# A minibinder against a Nocardiaceae DUF2716 protein

The binder covers a surface made of a helix, the loop that follows it and neighbouring strands on its target, a DUF2716 domain-containing protein from Nocardiaceae. All structures and binding changes described here are computed predictions, with no laboratory measurement behind them.

Target sequence: MSFELCPDATAAQWLIDQNLPWYRLAGRGPLGFQKYARLNFIPDPGFAEQRTSDVEFEQKELSELAQVGVALNILAKHTTTPGECYFAMWDGWDSITVASPPNFKIPNRDYFLFQASLADYEDWSSTDPVRWPYGDSPDPAFIWPADHAWCITNDVDPHFATVAANSAAIIQIHADPHVDSVPDDPDVEPPYWA

Starting binder, 79 residues: DLKRIYEKFAEVRNIEELEAVKEELVEEYGDSDDPEDEVIIYYAAKLFKKIFRMFENGASPEEVRELAERYIDEYFGNQ

Backbone model:
Amino acid sequence: MSFELCPDATAAQWLIDQNLPWYRLAGRGPLGFQKYARLNFIPDPGFAEQRTSDVEFEQKELSELAQVGVALNILAKHTTTPGECYFAMWDGWDSITVASPPNFKIPNRDYFLFQASLADYEDWSSTDPVRWPYGDSPDPAFIWPADHAWCITNDVDPHFATVAANSAAIIQIHADPHVDSVPDDPDVEPPYWA
Amino acid sequence: DLKRIYEKFAEVRNIEELEAVKEELVEEYGDSDDPEDEVIIYYAAKLFKKIFRMFENGASPEEVRELAERYIDEYFGNQ
Repeated sequence: MSFELCPDATAAQWLIDQNLPWYRLAGRGPLGFQKYARLNFIPDPGFAEQRTSDVEFEQKELSELAQVGVALNILAKHTTTPGECYFAMWDGWDSITVASPPNFKIPNRDYFLFQASLADYEDWSSTDPVRWPYGDSPDPAFIWPADHAWCITNDVDPHFATVAANSAAIIQIHADPHVDSVPDDPDVEPPYWA
Repeated sequence: DLKRIYEKFAEVRNIEELEAVKEELVEEYGDSDDPEDEVIIYYAAKLFKKIFRMFENGASPEEVRELAERYIDEYFGNQ
């Protein structure tokens, strides 16, 4: 099995040290990067208080996990540690079967923290219990390399993931034909679905 | 600078030449801390994606040039 549960939250301390409100860290990710993008799994709402139940969305070819995988393929070239990456799984999903308690905690969010190589990301999304023995695979809440060169943040609540990275990576994500990304200004609240 | 990039897109004849323009964009802007470059980066990347889809659907280089020239006219044309 390519994903190994971390013994503690040591690898996540750099996120805790951001000293951000929990909802900012969990929802939008860490600061200190050249550029930010939002990876939109559905389009932004067209007006305030618009609800997803009122809109019929075009069916995308890729699942959310696969869209994250597209971004990770780009990001793998923008770290010196693609073989040592960390994946946080929120403990609140009903289908999770991790036997130990969550080992990475912030206010209002508890996570199971895993270490893996980016080359093994497809195991996270596998339905094969030999490859992924922890129940149904949710979107990872955070993904980052050991050198902290970038971070994907994907909380349960928003319709998007956020990518914090260098400008070279963000250009390539914006140019990728298989994902929908927009610029993200960390000082501006993004539009949310009601 | 966005106009110069759009003019390069107007001359591409296939996906390989299109990718070369993206590589130039990464080389020029890939280490930028300047938030003002966001406009250039985002709109150039959007045109890249549109042209990529055009070639995948069998568009000719002439159709791609016409699109790129239309983008130039919309953003920089008519003095």

Each trial makes one or more substitutions in the working design, the best binder up to that point, and is compared with it.

## Helix 4 and the edge near target P177

Trial 1 tests R70→E, and the variant is predicted to bind about as well as the starting binder. Neither side chain makes a lasting target contact from this site on binder helix 4, which probably explains why reversing the charge matters so little. The substitution is not kept.

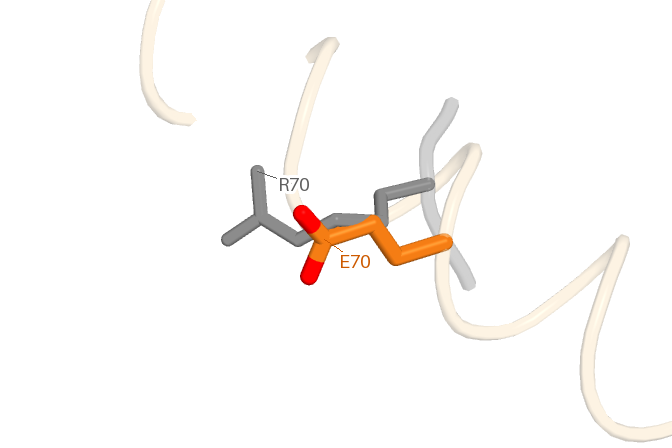
R70→E, with the old side chain gray and the new one orange; target residues, blue in the close-ups, are too distant to appear here. The close-ups each come from a single predicted structure, whose polar contacts are dashed; some don't hold up in repeat predictions, and the text doesn't count them.

With E23→D + R53→K in trial 2, predicted binding goes up. Position 23 on binder helix 2 has no persistent target contact before or after. On helix 3, R53 only grazes target P177, whereas K53 rests against it. The flexible lysine chain may fit the proline ring better, although neither substitution is tested alone. Both enter the working design.

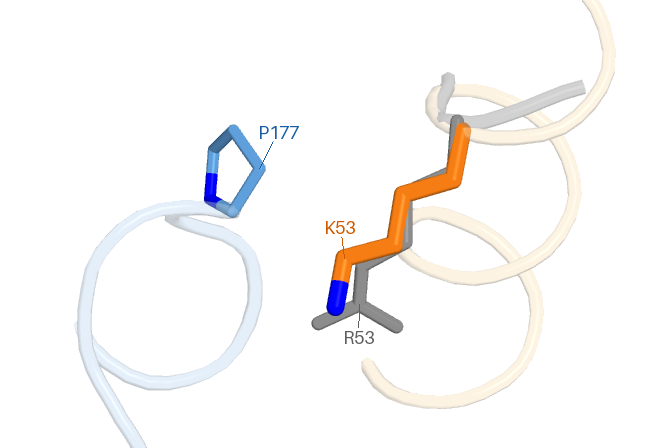
R53→K beside target P177.

## The face over the target helix

For trial 3, modelling suggests that E38→D + A45→V greatly hinders recognition of the target. Both sites are on binder helix 3. D38 exchanges the glutamate's contact with target P183 for a salt bridge to target K35, while V45 still meets target H174 and A175. Binder K49 gains a hydrogen bond to the backbone of target H174, but binder L25, Y42 and K49 lose their packing against target I171, H174 and D176, respectively. The branched valine may wedge the helices apart, or the shorter acid may draw the binder out of position. The pair is discarded.

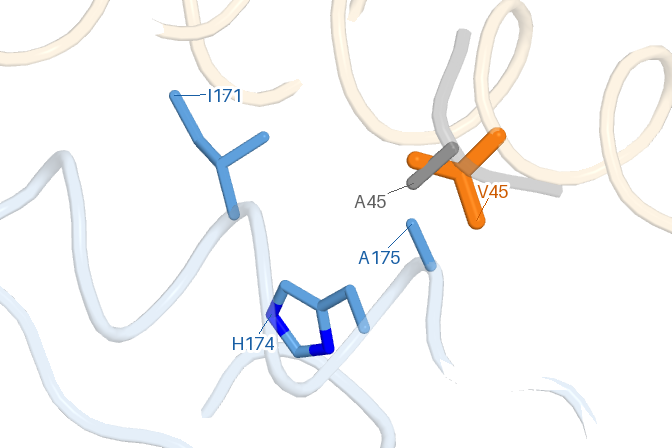
A45→V with target I171, H174 and A175.

Carrying I41→M in trial 4, the binder is severely impaired in predicted binding. I41 on helix 3 lies against target I171, a pairing of branched hydrophobic side chains. The methionine variant cannot be placed reliably on the target, so its contacts are unknown. Shape may matter here as well as hydrophobicity, and I41 stays.

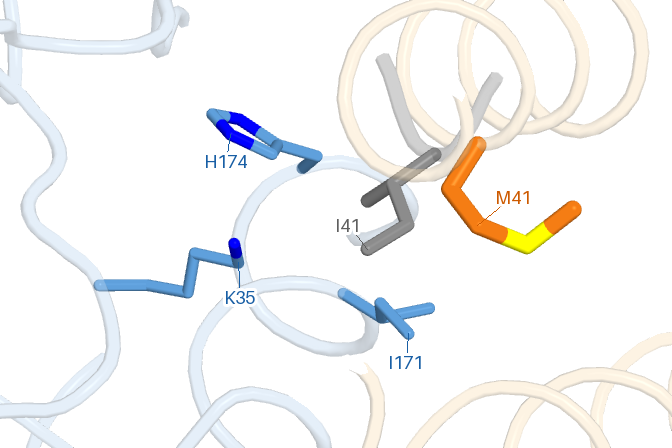
I41→M with target K35, I171 and H174.

Trial 5 examines L25→G, and the prediction is a large reduction in binding. L25 reaches target I171 from binder helix 2, and the variant has no dependable bound arrangement. Glycine removes the hydrophobic side chain and tends to destabilize helices, and either effect could contribute. The working design keeps L25.

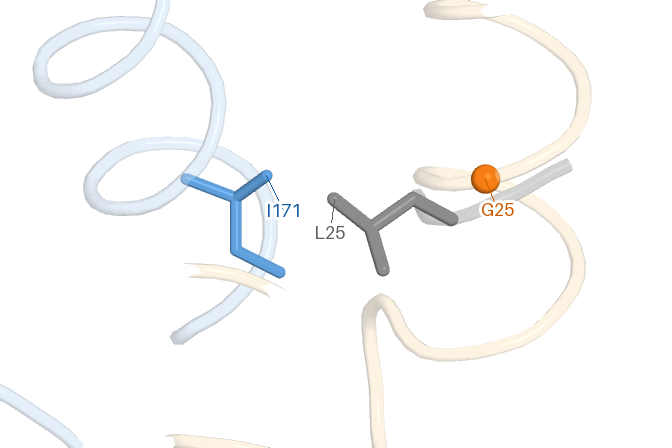
L25→G beside target I171.

## The target loop and binder helices 2 to 4

Owing to K49→A in trial 6, the modelled interaction is reinforced. K49 on binder helix 3 lies along target A175, D176 and P177, with a hydrogen bond to the backbone of target V179 and a salt bridge to target D180. Alanine keeps only the contacts with A175 and P177. However, binder K46, a helical turn away, now settles against target H174 and hydrogen-bonds to the backbones of target H174 and S181. The smaller residue may make room for a better-placed lysine. A49 joins the working design.

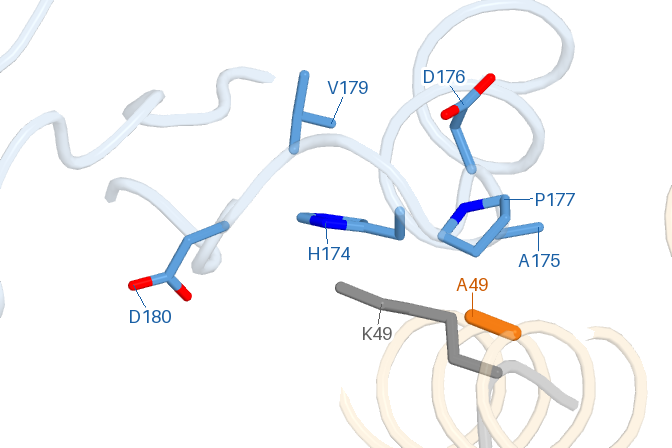
K49→A with target H174, A175, D176, P177, V179 and D180.

The R65→K variant of trial 7 is expected to bind about as well as the working design. This exchange on helix 4 preserves the positive charge, and neither residue engages the target consistently. It is not carried forward.

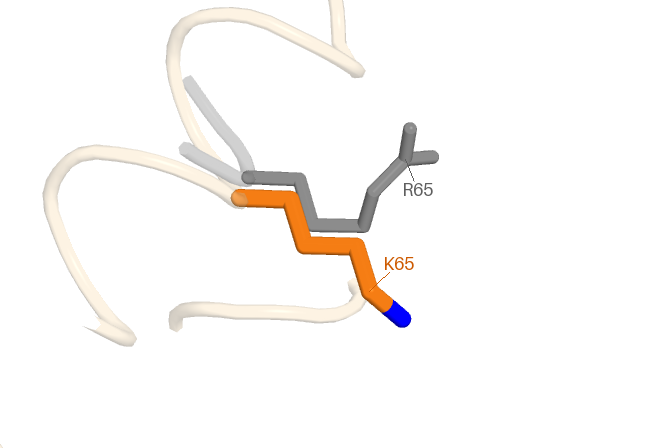
R65→K, with no target residue near enough to draw.

With K22→R in trial 8, computed binding stays put. Lysine and arginine both only brush target A175 from binder helix 2, so one long, basic side chain appears to serve as well as the other. K22 remains.

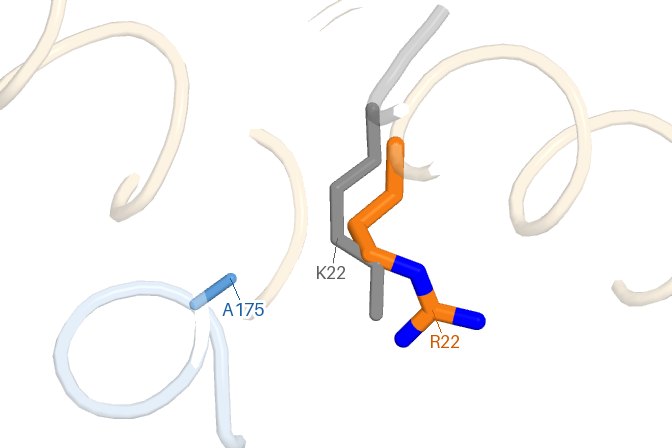
K22→R beside target A175.

## The target strands, the binder loop and helix 2

In trial 9, modelling suggests that E38→R strongly hinders recognition. Binder E38 rests against target P183, whereas arginine loses that contact and merely skims target D185. The longer, oppositely charged side chain apparently finds no useful partner despite the nearby acid, although this local change may not explain so large a loss. E38 is retained.

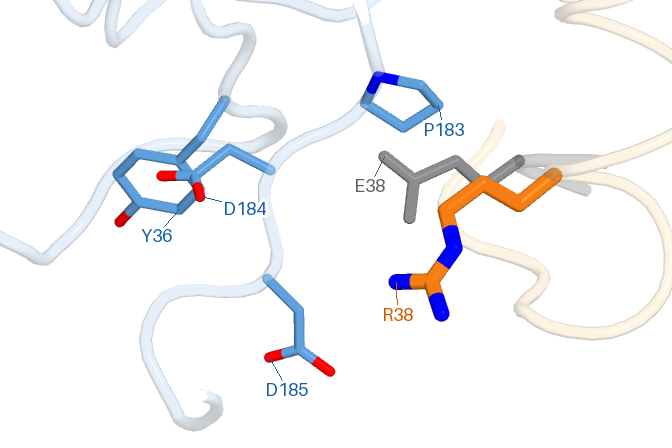
E38→R with target Y36, P183, D184 and D185.

Carrying G30→E in trial 10, the binder is essentially unchanged in predicted binding. G30, in the loop between binder helices 2 and 3, forms a backbone-to-backbone hydrogen bond with target A168. E30 instead lies against A168 and makes a backbone hydrogen bond to target S167. Binder K22 gains packing against target A175 while binder A49 loses it, and binder S32 loses its hydrogen bond to target S167. These changes seem to cancel, and G30 stays.

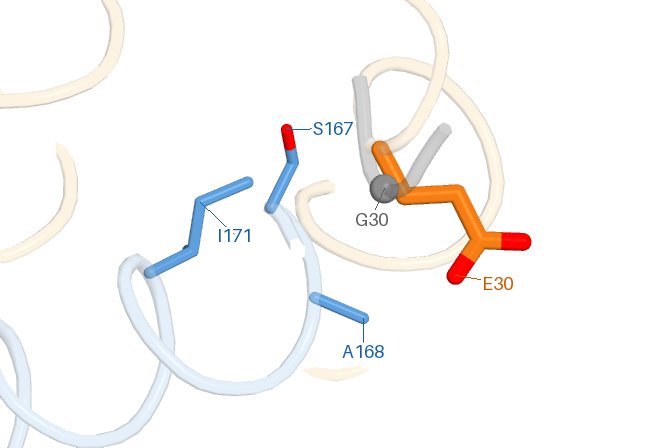
G30→E with target S167, A168 and I171.

Owing to L25→E in trial 11, the modelled interaction is badly undermined. Leucine's contact with target I171 disappears, and glutamate makes no stable replacement. Binder V26 also leaves target A168 and I171, and binder G30 loses its backbone bond to A168. A carboxylate is a poor partner for isoleucine, and together with the glycine result this suggests that position 25 needs a hydrophobic side chain. The substitution is dropped.

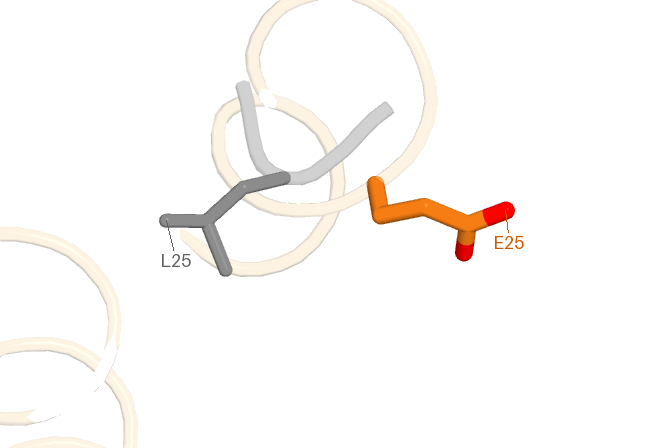
L25→E, with the old binder laid onto the new pose and no target residue near enough to draw.

Trial 12 examines D33→E, and the prediction is little effect on binding. Both acids sit in the binder loop and make only glancing contact with target Q34 and K35, so the extra methylene seems to add nothing. D33 is kept.

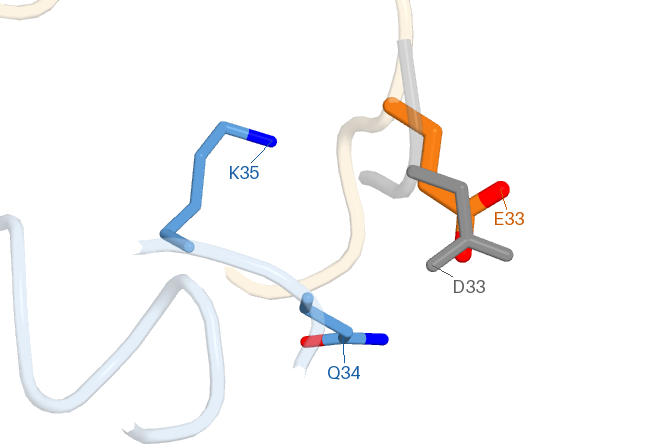
D33→E with target Q34 and K35.

The K22→S + G30→E variant of trial 13 is predicted to bind far worse. Binder S22 gives up the light contact with target A175, and E30 now only skirts target S167, A168 and I171. Binder L25 and K46 lose their packing against target I171 and H174, respectively, and binder S32 loses its bond to target S167. G30→E alone is tolerated, with K22 resting more firmly on A175, so the lysine may compensate for the altered loop. K22→S is not tested alone and could also be harmful by itself. Neither is adopted.

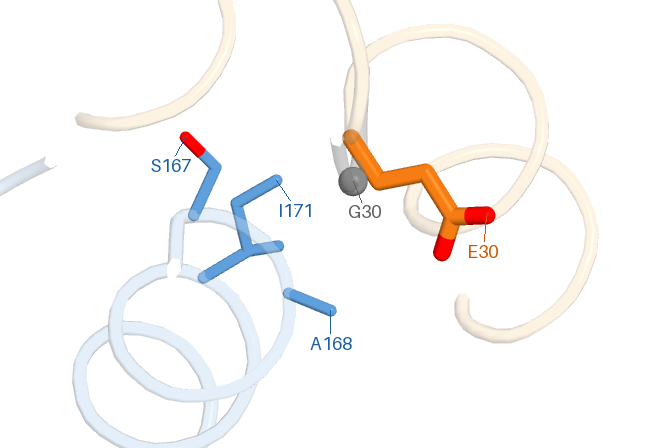
G30→E in the paired variant, with target S167, A168 and I171.

## Helix 3 over target H174 and A175

With A45→L + A49→F in trial 14, predicted binding falls sharply. Binder A45 lies against target H174 and A175, and binder A49 against target A175 and P177. The variant's position on the target is too uncertain to assign contacts. Added bulk plausibly prevents a close approach, but this trial cannot divide the effect between the sites. Both alanines stay.

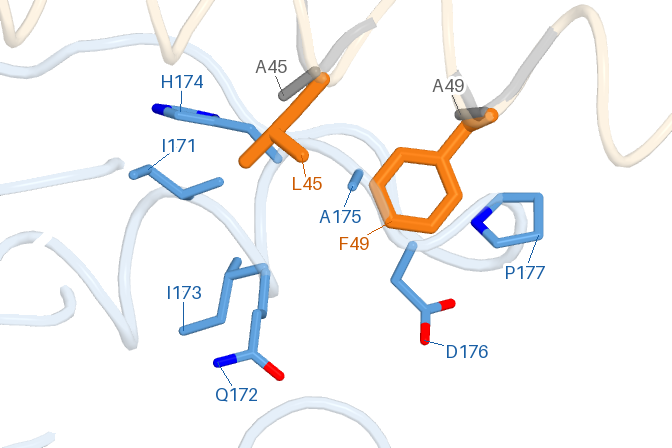
A45→L + A49→F laid onto the earlier design's pose, with target I171 through P177.

For trial 15, modelling suggests that Y42→R + F48→L greatly hinders recognition. Binder Y42 spreads across target H174, V182 and P183, and binder F48 covers target A175. No trustworthy complex emerges for the variant. Losing broad aromatic surfaces over a largely nonpolar patch is a likely cause, although neither substitution is isolated. The pair is rejected.

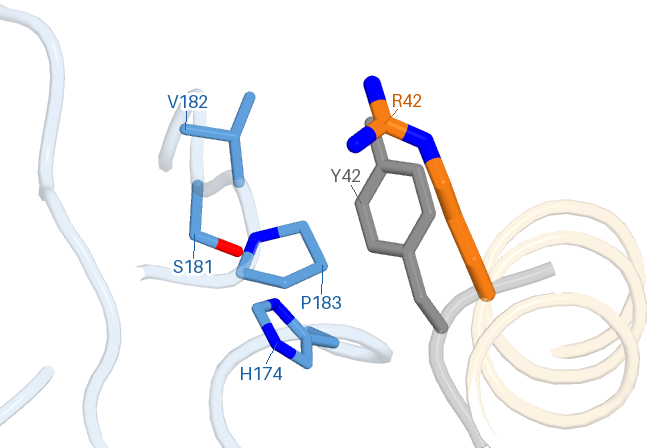
Y42→R with target H174, S181, V182 and P183.

Carrying A45→L alone in trial 16, the binder is heavily impaired in predicted binding. Leucine keeps alanine's contacts with target H174 and A175 and adds target I171, while binder E38 gains a salt bridge to target K35. Yet binder L25 leaves target I171, and binder V26 and G30 lose their hold on target A168. The larger side chain appears to displace helix 2 and the loop, in keeping with the losses in both paired variants that enlarge position 45. A45 is retained.

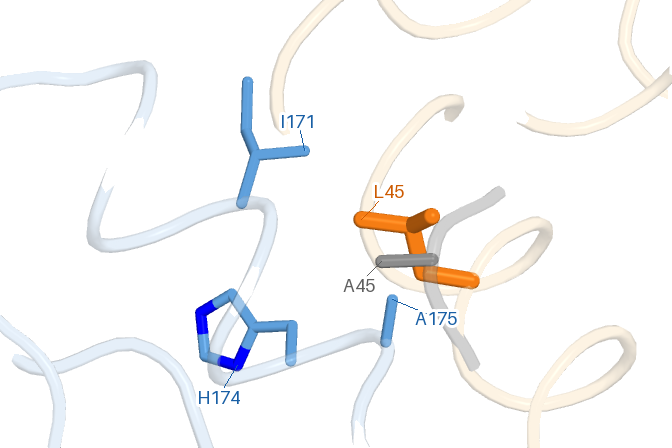
A45→L with target I171, H174 and A175.

## The interface as a whole

The best design comes from trial 6 and carries E23→D + K49→A + R53→K. It is predicted to bind far better than the starting binder, and its interface is modelled with confidence.

Final binder: DLKRIYEKFAEVRNIEELEAVKDELVEEYGDSDDPEDEVIIYYAAKLFAKIFKMFENGASPEEVRELAERYIDEYFGNQ

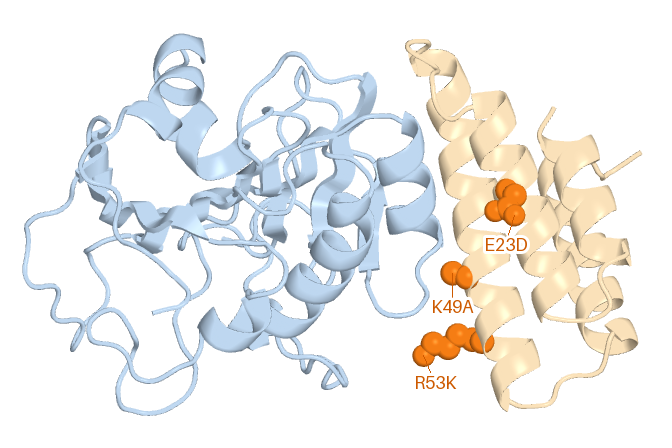
The final complex, with the target pale blue, the binder pale orange and the side chains from E23→D + K49→A + R53→K as orange spheres.

The predictions favor a binder that surrounds target I171 with hydrophobic L25, V26 and I41, while its loop hydrogen-bonds to target Q34, K35, S167 and A168. On helix 3, they favor small alanines at 45 and 49 facing target A175, with K46 supplying hydrogen bonds to target H174 and S181. Aromatic Y42 and F48 are favored at least as a pair, as is E38 against target P183. Binder F52 and K53 cover target P177, although F52 is untested and K53 is assessed only alongside D23.

The predictions disfavor glycine or glutamate at binder position 25, arginine at 38, methionine at 41, added bulk at 45, and serine at 22 combined with glutamate at 30. Conservative exchanges at 22 and 33, and the substitutions tried on helix 4, make little difference. Across these trials, a close fit along the target helix appears to matter more to predicted binding than an added salt bridge.